Designing a minibinder for a hemp Inhibitor I9 domain protein

A tyrosine on a β-strand, one of three in the site, is the landmark of our target, the Inhibitor I9 domain-containing protein of Cannabis sativa. Aliphatic side chains and polar loops lie nearby. The binder is a helical protein of 71 residues. All structures and binding outcomes here are predictions, with no affinity measurements behind them.

Target sequence: MAMADENSSSSSIHIIYTEQPPNNEEPKAYHIGILASVLGSEAAAKEALAYSYTNSASGFSAKLTPQQVALLSKDPRVLQVLPNRKMELHSGKNKAIGMLH

Starting binder: SSKKRTKKELLDELIDIAFAIYKNPEKVDELEEKYEDVKEQFEEVDEDDEDYELLREIVENLYEIFLELKS

In silico complex, binder last:
């Protein structure tokens, strides 16, 4: 019974490393735009955004499900998503434990 | 360091460390030392602070990253 994995999405904080905003684009608006591209709206992006960061690098933190992490990882503006979700997505033990009620 | 970091400084430095790990993985020992210094000050943050949960989750994310790099 794997149907719970498709509908079971536990969100958690991730750190998203991005390209620098182009030209004079405001960093928070840039980060919201990236989030909105996978969440489907700016309203959803604003709710998911936890922190917008521009110092030595550009990035943000947001509450994301594993499905949203996978979509963000395909975005050319996203350089890395942390933690790397491959270990959690490929861990059969964690999925099996969560399904065993 | 004896200077207390603000909440913003804690967040910024933790995120800087996270990005530096992936840009310069050969510096992992140096980065872990910096992480421990920042974490000590995070441990002084009140659990009732409105940003405590965000800080805690980022600290835990980094802990797991360092653990994976050492395994």
């Amino acid at each position: 019974m794997a149907m719970a994995d498709e509908n079971s999405s536990s969100s958690s904080i991730h750190i998203i490393y991005t390209e620098q905003p182009p030209n004079n684009e405001e960093p928070k608006a840039y980060h919201i735009g990236i989030l909105a591209s996978v969440l489907g709206s700016e309203a959803a992006a604003k709710e998911a955004l936890a922190y917008s960061y521009t110092n030595s690098a550009s990035g943000f933190s947001a509450k994301l499900t594993p499905q949203q992490v996978a979509l963000l990882s395909k975005d050319p503006r996203v350089l890395q998503v942390l933690p790397n979700r491959k270990m959690e997505l490929h861990s059969g033990k964690n999925k099996a434990i969560g399904m065993l009620h | 360091s004896s200077k207390k970091r603000t909440k913003k400084e804690l967040l910024d430095e933790l995120i800087d460390i996270a990005f530096a790990i992936y840009k310069n993985p050969e510096k992992v020992d140096e980065l872990e030392e910096k992480y421990e210094d920042v974490k000590e000050q995070f441990e002084e943050v009140d659990e009732d602070d409105e940003d405590y949960e965000l800080l805690r989750e980022i600290v835990e994310n980094l802990y797991e990253i360092f653990l994976e790099l050492k395994s």

Helices 1 and 3 of the binder face the site. Target residues are always labelled as such, and all others belong to the binder. Each mutant is made from, and compared with, the best design so far, initially the starting binder.

1. K8T + I58P is predicted to impair binding. K8 in helix 1 only grazes target Y51, and I58 in helix 3 lies lightly against target I13, I15 and S61. The mutant cannot be placed reliably. Proline lacks the amide hydrogen a helix needs, making it the likelier cause, though neither substitution is tested alone.

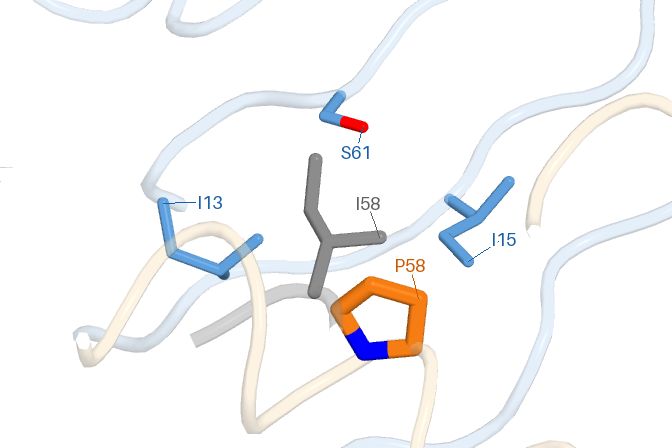
I58P beside target I13, I15 and S61, with the old side chain gray, the new one orange and target residues blue. Here and below, any dashes link polar atoms that lie close in one sampled model; the text goes by what most predictions agree on, which may be fewer bonds.

2. E64R leaves predicted affinity about the same. E64 in helix 3 has no lasting partner, whereas arginine hydrogen-bonds to the backbone of target N84 and lies against target N84 and R85. The neighboring positive charge may offset these gains, and the substitution is not kept.

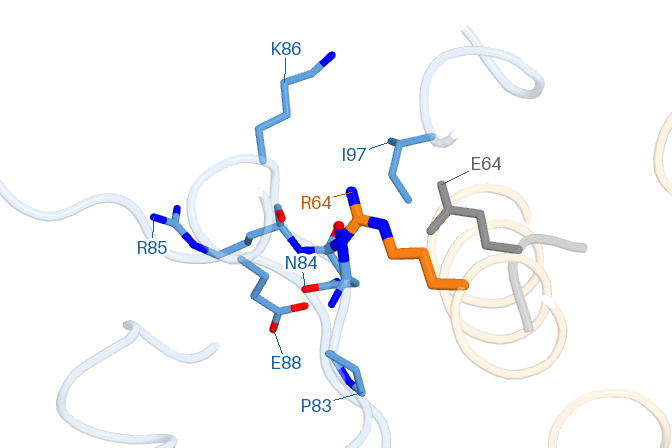
E64R near target N84, R85 and K86.

3. L11S + D16S is predicted to destabilize the complex. In helix 1, L11 rests on target Y51, while D16 hydrogen-bonds to target Y53 and N55. No dependable pose emerges for the mutant. Serine is probably too short to replace these contacts, but we cannot say which loss matters more.

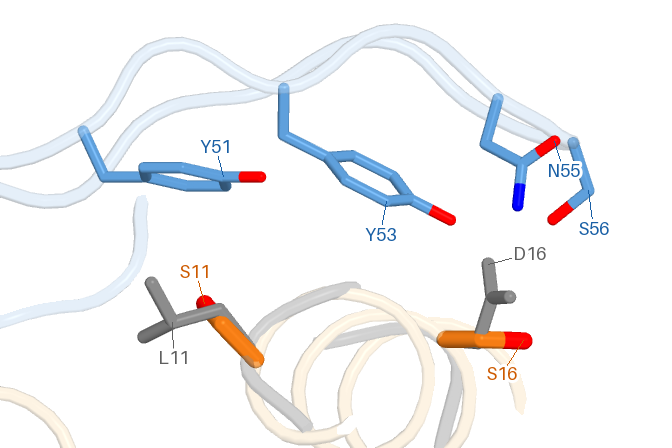
L11S + D16S laid onto the earlier pose, with target Y51, Y53 and N55.

4. K23Q + N61E has little effect on predicted binding and is set aside. Position 23 loses its contact with target Y17. N61 hydrogen-bonds to the backbone of target I13 and meets target P83, whereas glutamate only skims target I15, L82, P83 and N84. Neither original side chain appears essential.

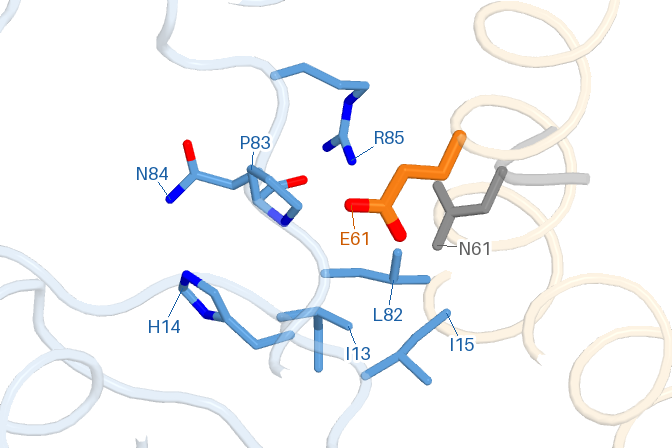
N61E among target I13, I15, L82 and P83.

5. E68F is computed to be roughly neutral and is not retained. Late in helix 3, E68 brushes target M87, while phenylalanine settles against target I97. E60 gains a salt bridge to target R85, but R56 comes near that same positive charge and N61 leaves target P83. The changes may cancel.

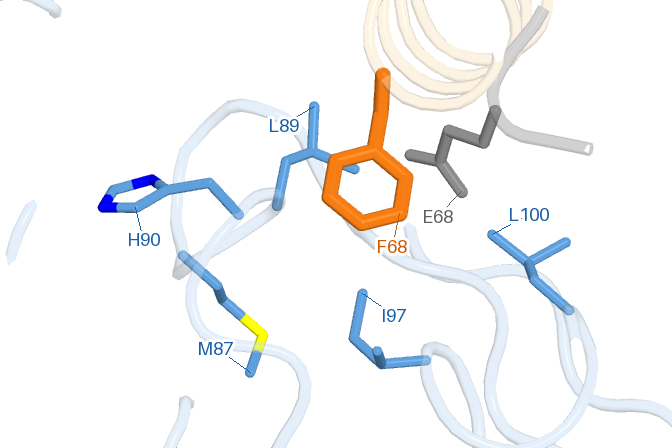
E68F near target M87 and I97.

6. I21L + I65E is expected to enhance affinity, and becomes the best design so far. Position 21 makes no lasting target contact with either side chain. Position 65 trades nonpolar contact with target L82 and P83 for a salt bridge to target R85. The binder shifts: Y22 hydrogen-bonds to target Q80 and E60 pairs with target K86, although R56 also nears that lysine and N61 loses its original contacts. Charge pairing plausibly helps, but the two substitutions are not separated.

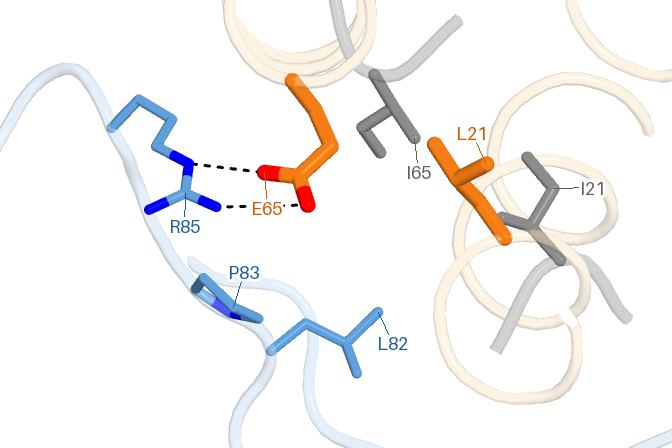
I21L + I65E with target L82, P83 and R85.

7. A18G + Y63L brings no clear change in predicted binding and is not adopted. Position 18 in helix 1 remains barely in contact, and leucine gives up the hold of Y63 on target M99 and L100. In a shifted pose, D16 gains a hydrogen bond to target S56 while E60 loses its salt bridge. The contact with the target's tail seems dispensable.

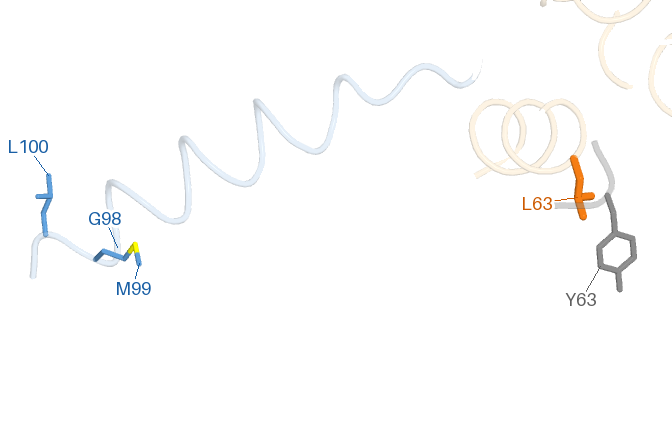
Y63L near target M99 and L100.

8. D16G + L54E is computed to be unfavorable. Glycine removes the hydrogen bond from position 16 to target N55. In helix 3, L54 covers target I13 and A50, whereas glutamate hardly reaches target I13, and the binder moves. A charge on this nonpolar patch and a flexible glycine in a helix could each contribute.

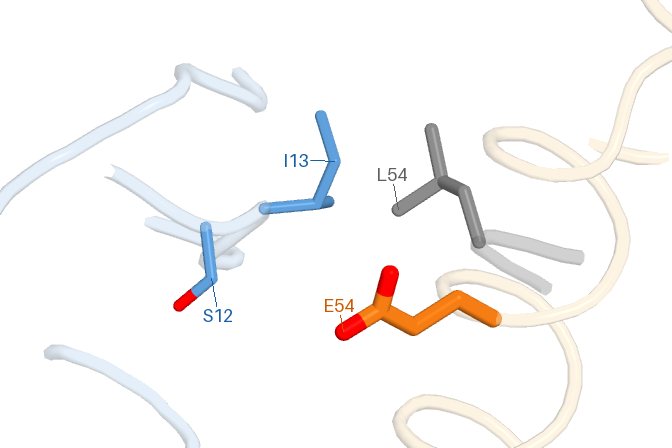
L54E near target S12 and I13, with the old binder laid onto the new pose.

9. D16F + K39R is predicted to impair binding severely. Phenylalanine cannot keep the hydrogen bond to target N55 and only grazes target S56. In helix 2, position 39 loses a faint contact with target L100. L54 also leaves target A50, and N61 loses a hydrogen bond to the backbone of target P83. A bulky ring may suit the polar loop poorly, but the contacts do not fully explain so large a drop.

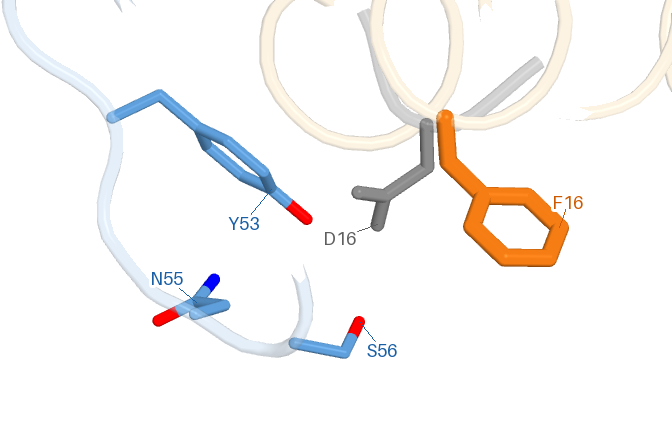
D16F beside target Y53, N55 and S56.

10. E57V + Y63W is expected to reduce affinity. Valine keeps the contact of E57 with target I13 but cannot form its salt bridge to target K86. Tryptophan retains target M99 and loses target L100. E60 also parts from target K86, while E68 pairs with target R85. Since position 63 tolerated leucine earlier, the lost charge pairs are a reasonable, unproven explanation.

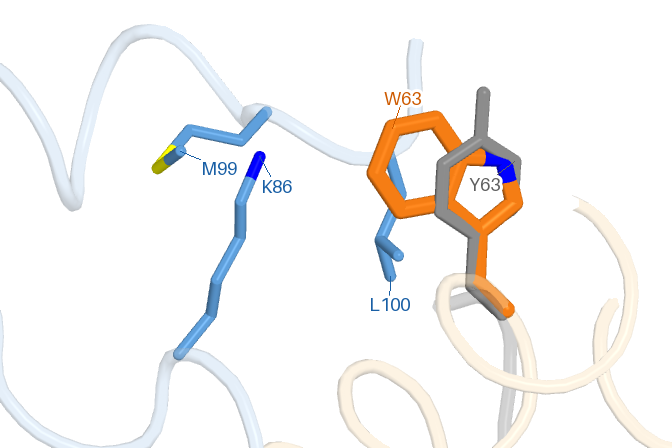
Y63W with target K86, M99 and L100, with the old binder laid onto the new pose.

11. L54M is predicted to destabilize the complex. Leucine spans target I13 and A50, while methionine lies against target A50 and Y51. Both side chains are nonpolar, so shape seems to matter. As with glutamate, the replacement leaves target I13 less well covered.

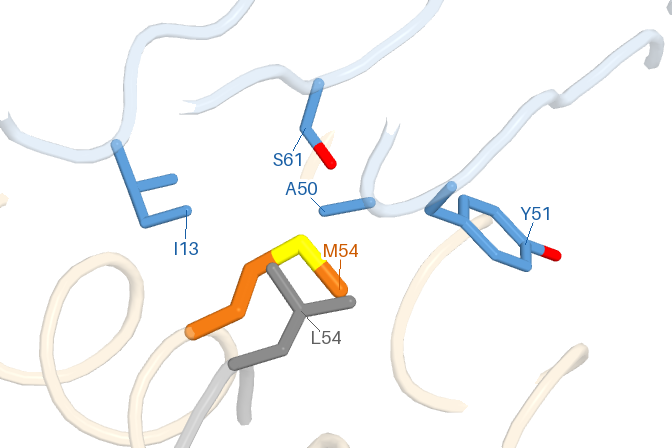
L54M among target I13, A50 and Y51.

12. I15D + N61E is computed to be strongly unfavorable. The binder's I15 sits against target I15, Y51 and Y53, and N61 now hydrogen-bonds to the backbone of target P83 and R85. The mutant has no trustworthy pose. N61E was tolerated in an earlier background, so suspicion falls on aspartate, whose charge would be costly to bury among nonpolar groups.

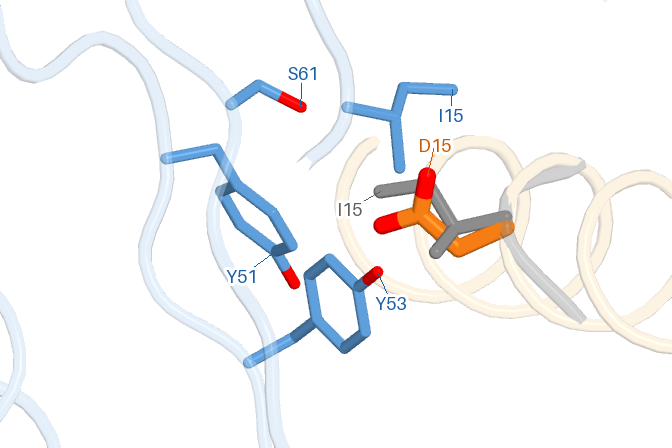
I15D laid onto the earlier pose, with target I15, Y51 and Y53.

13. A18G + N61I is predicted to improve binding greatly, and both substitutions carry forward. G18 only brushes target Y17 and L82. Isoleucine gives up the hydrogen bonds of N61 and nestles among target I13, I15, L82 and P83. The pose shifts, bringing E65 onto target L82 and costing Y22 its hydrogen bond to target Q80. A18G gave no gain alongside Y63L, which suggests that filling this hydrophobic patch matters most, although glycine may assist.

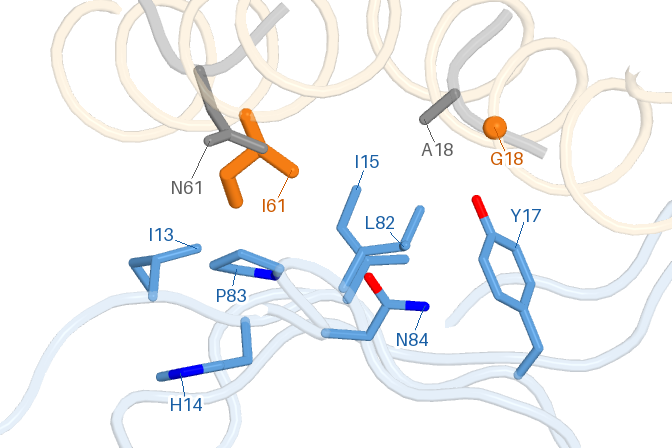
A18G + N61I with target I13, I15, Y17, L82 and P83.

14. D12Y is expected to reduce affinity. In helix 1, D12 hydrogen-bonds to target Y51 and touches target Y53. Tyrosine spreads across target Y51, Y53 and N55, but the hydrogen bond disappears and the binder's I15 loses target Y51. Broader contact apparently does not repay these losses.

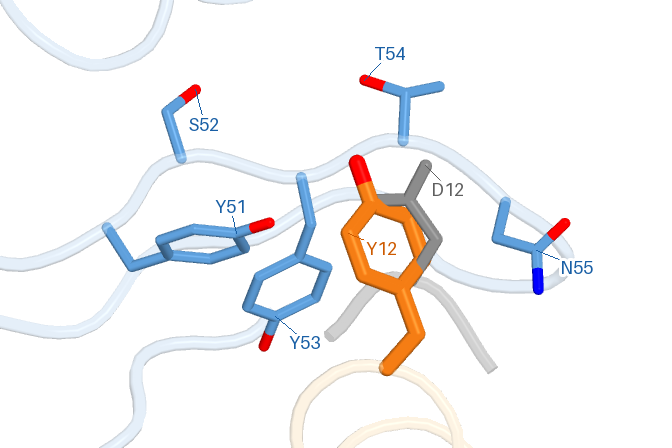
D12Y beside target Y51, Y53 and N55.

15. I58L leaves the predicted stability of the complex essentially unchanged, so isoleucine stays. Both isomers rest on target I15, and the loss of the hydrogen bond from D16 to target N55 has no evident cost. Position 58 seems to accept either aliphatic shape, unlike the earlier proline.

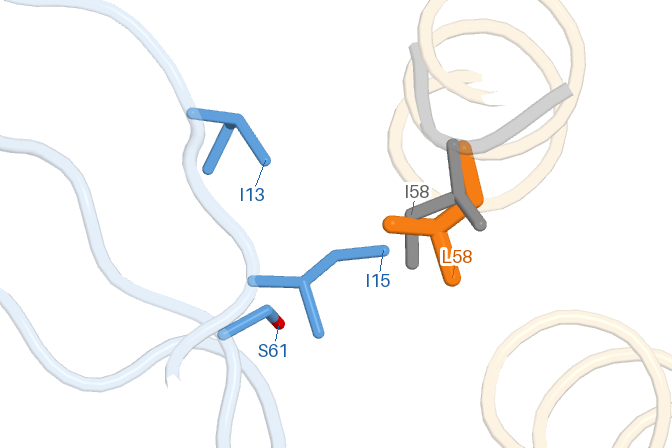
I58L near target I13, I15 and S61.

16. F19L + Y22S is predicted to impair binding. In helix 1, leucine keeps the backbone hydrogen bond and contact of F19 with target Y17 but no longer reaches target A57. Y22 lies on target L79 and Q80 and hydrogen-bonds to the former's backbone, while serine scarcely reaches the surface. D16 also loses its bond to target N55. Shrinking both rings probably leaves too much uncovered, though their shares are unknown.

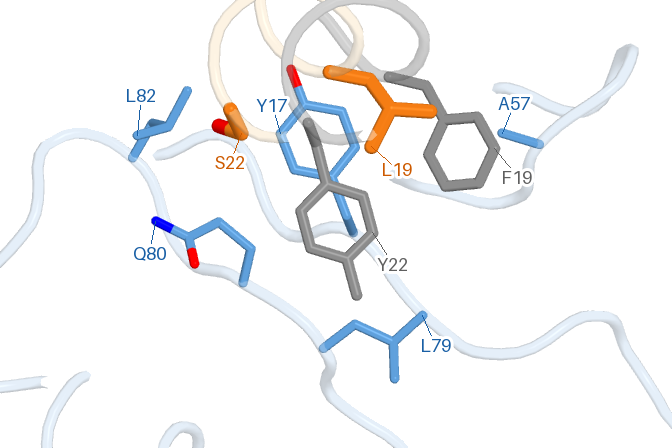
F19L + Y22S with target Y17, A57, L79 and Q80.

17. I15F is predicted to stabilize the complex, and becomes the best design so far. Isoleucine contacts target Y17, Y51 and Y53. Phenylalanine leaves target Y51 but adds target I15, A57, S58 and G59, keeping the backbone hydrogen bond to target Y17. The ring probably fills the space over the small target residues more completely, outweighing the loss of hydrogen bonds from D16 to target Y53 and N55.

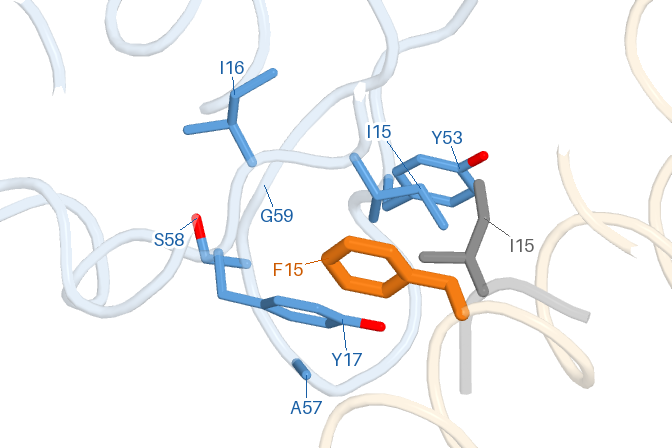
I15F among target I15, Y17, Y53, A57, S58 and G59.

18. D16N + E68D is computed to be about neutral and is not kept. Either side chain at position 16 only skims target S56 and A57, and shortening E68 removes a faint contact with target R85. Both positions are now peripheral, which may explain their tolerance of conservative substitutions.

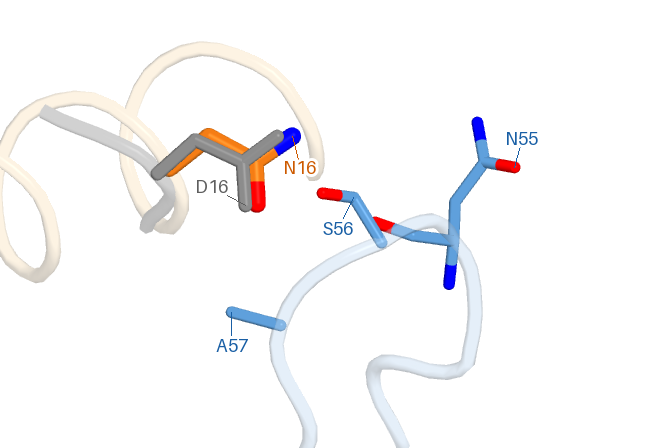
D16N beside target N55, S56 and A57.

19. F15Y is expected to reduce affinity sharply. The ring leaves target A57, S58 and G59 for target Y51 and F60, and tyrosine hydrogen-bonds to target S61. D16 regains polar contacts, but I61 loses target P83. The added hydroxyl apparently pulls the ring from its nonpolar seat, and the new hydrogen bonds do not compensate.

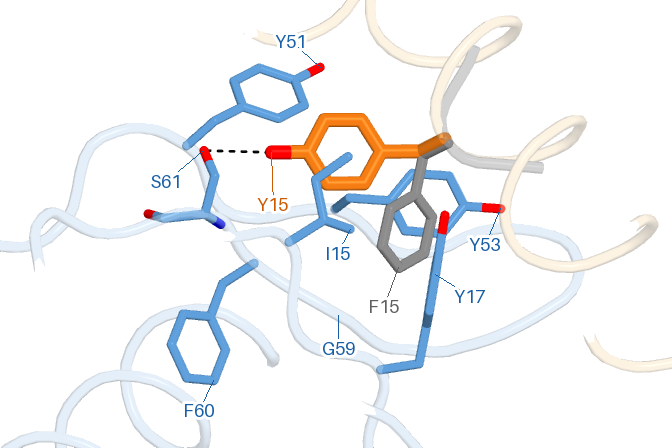
F15Y among target Y51, Y53, F60 and S61.

The best design overall is mutant 17, which carries I15F + A18G + I21L + N61I + I65E. It is predicted to improve binding greatly over the starting binder, and its interface is modelled with confidence.

Final binder: SSKKRTKKELLDELFDIGFALYKNPEKVDELEEKYEDVKEQFEEVDEDDEDYELLREIVEILYEEFLELKS

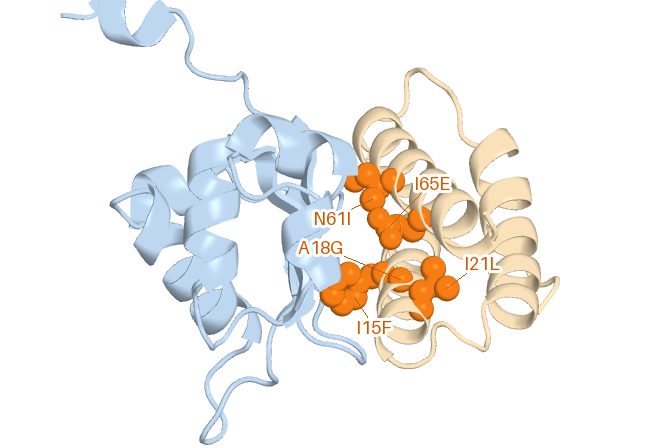
The final complex, with the target pale blue, the binder pale orange and side chains that differ from the start as orange spheres.

For this target, the predictions favor a hydrophobic center built from two helices. Helix 1 supplies phenylalanine at 15, over target I15, Y17, Y53 and A57 to G59, with the aromatic F19 and Y22 reaching target Y17, L79 and Q80. Helix 3 supplies aliphatic side chains: leucine at 54 on target I13 and A50, isoleucine or leucine at 58 on target I15, and isoleucine at 61 between target I13, I15, L82 and P83.

At the edges, the predictions favor keeping L11 and a hydrogen-bonding aspartate at 12 against target Y51, with E57 on target I13 and E65 on target L82. They disfavor tyrosine at 15 or 12 and methionine at 54. On the evidence of paired substitutions, also avoid acids at 15 or 54, proline at 58, a bulky ring at 16, and shrinking 19 and 22 together. Extra peripheral contacts at 64 or 68 bring no predicted gain.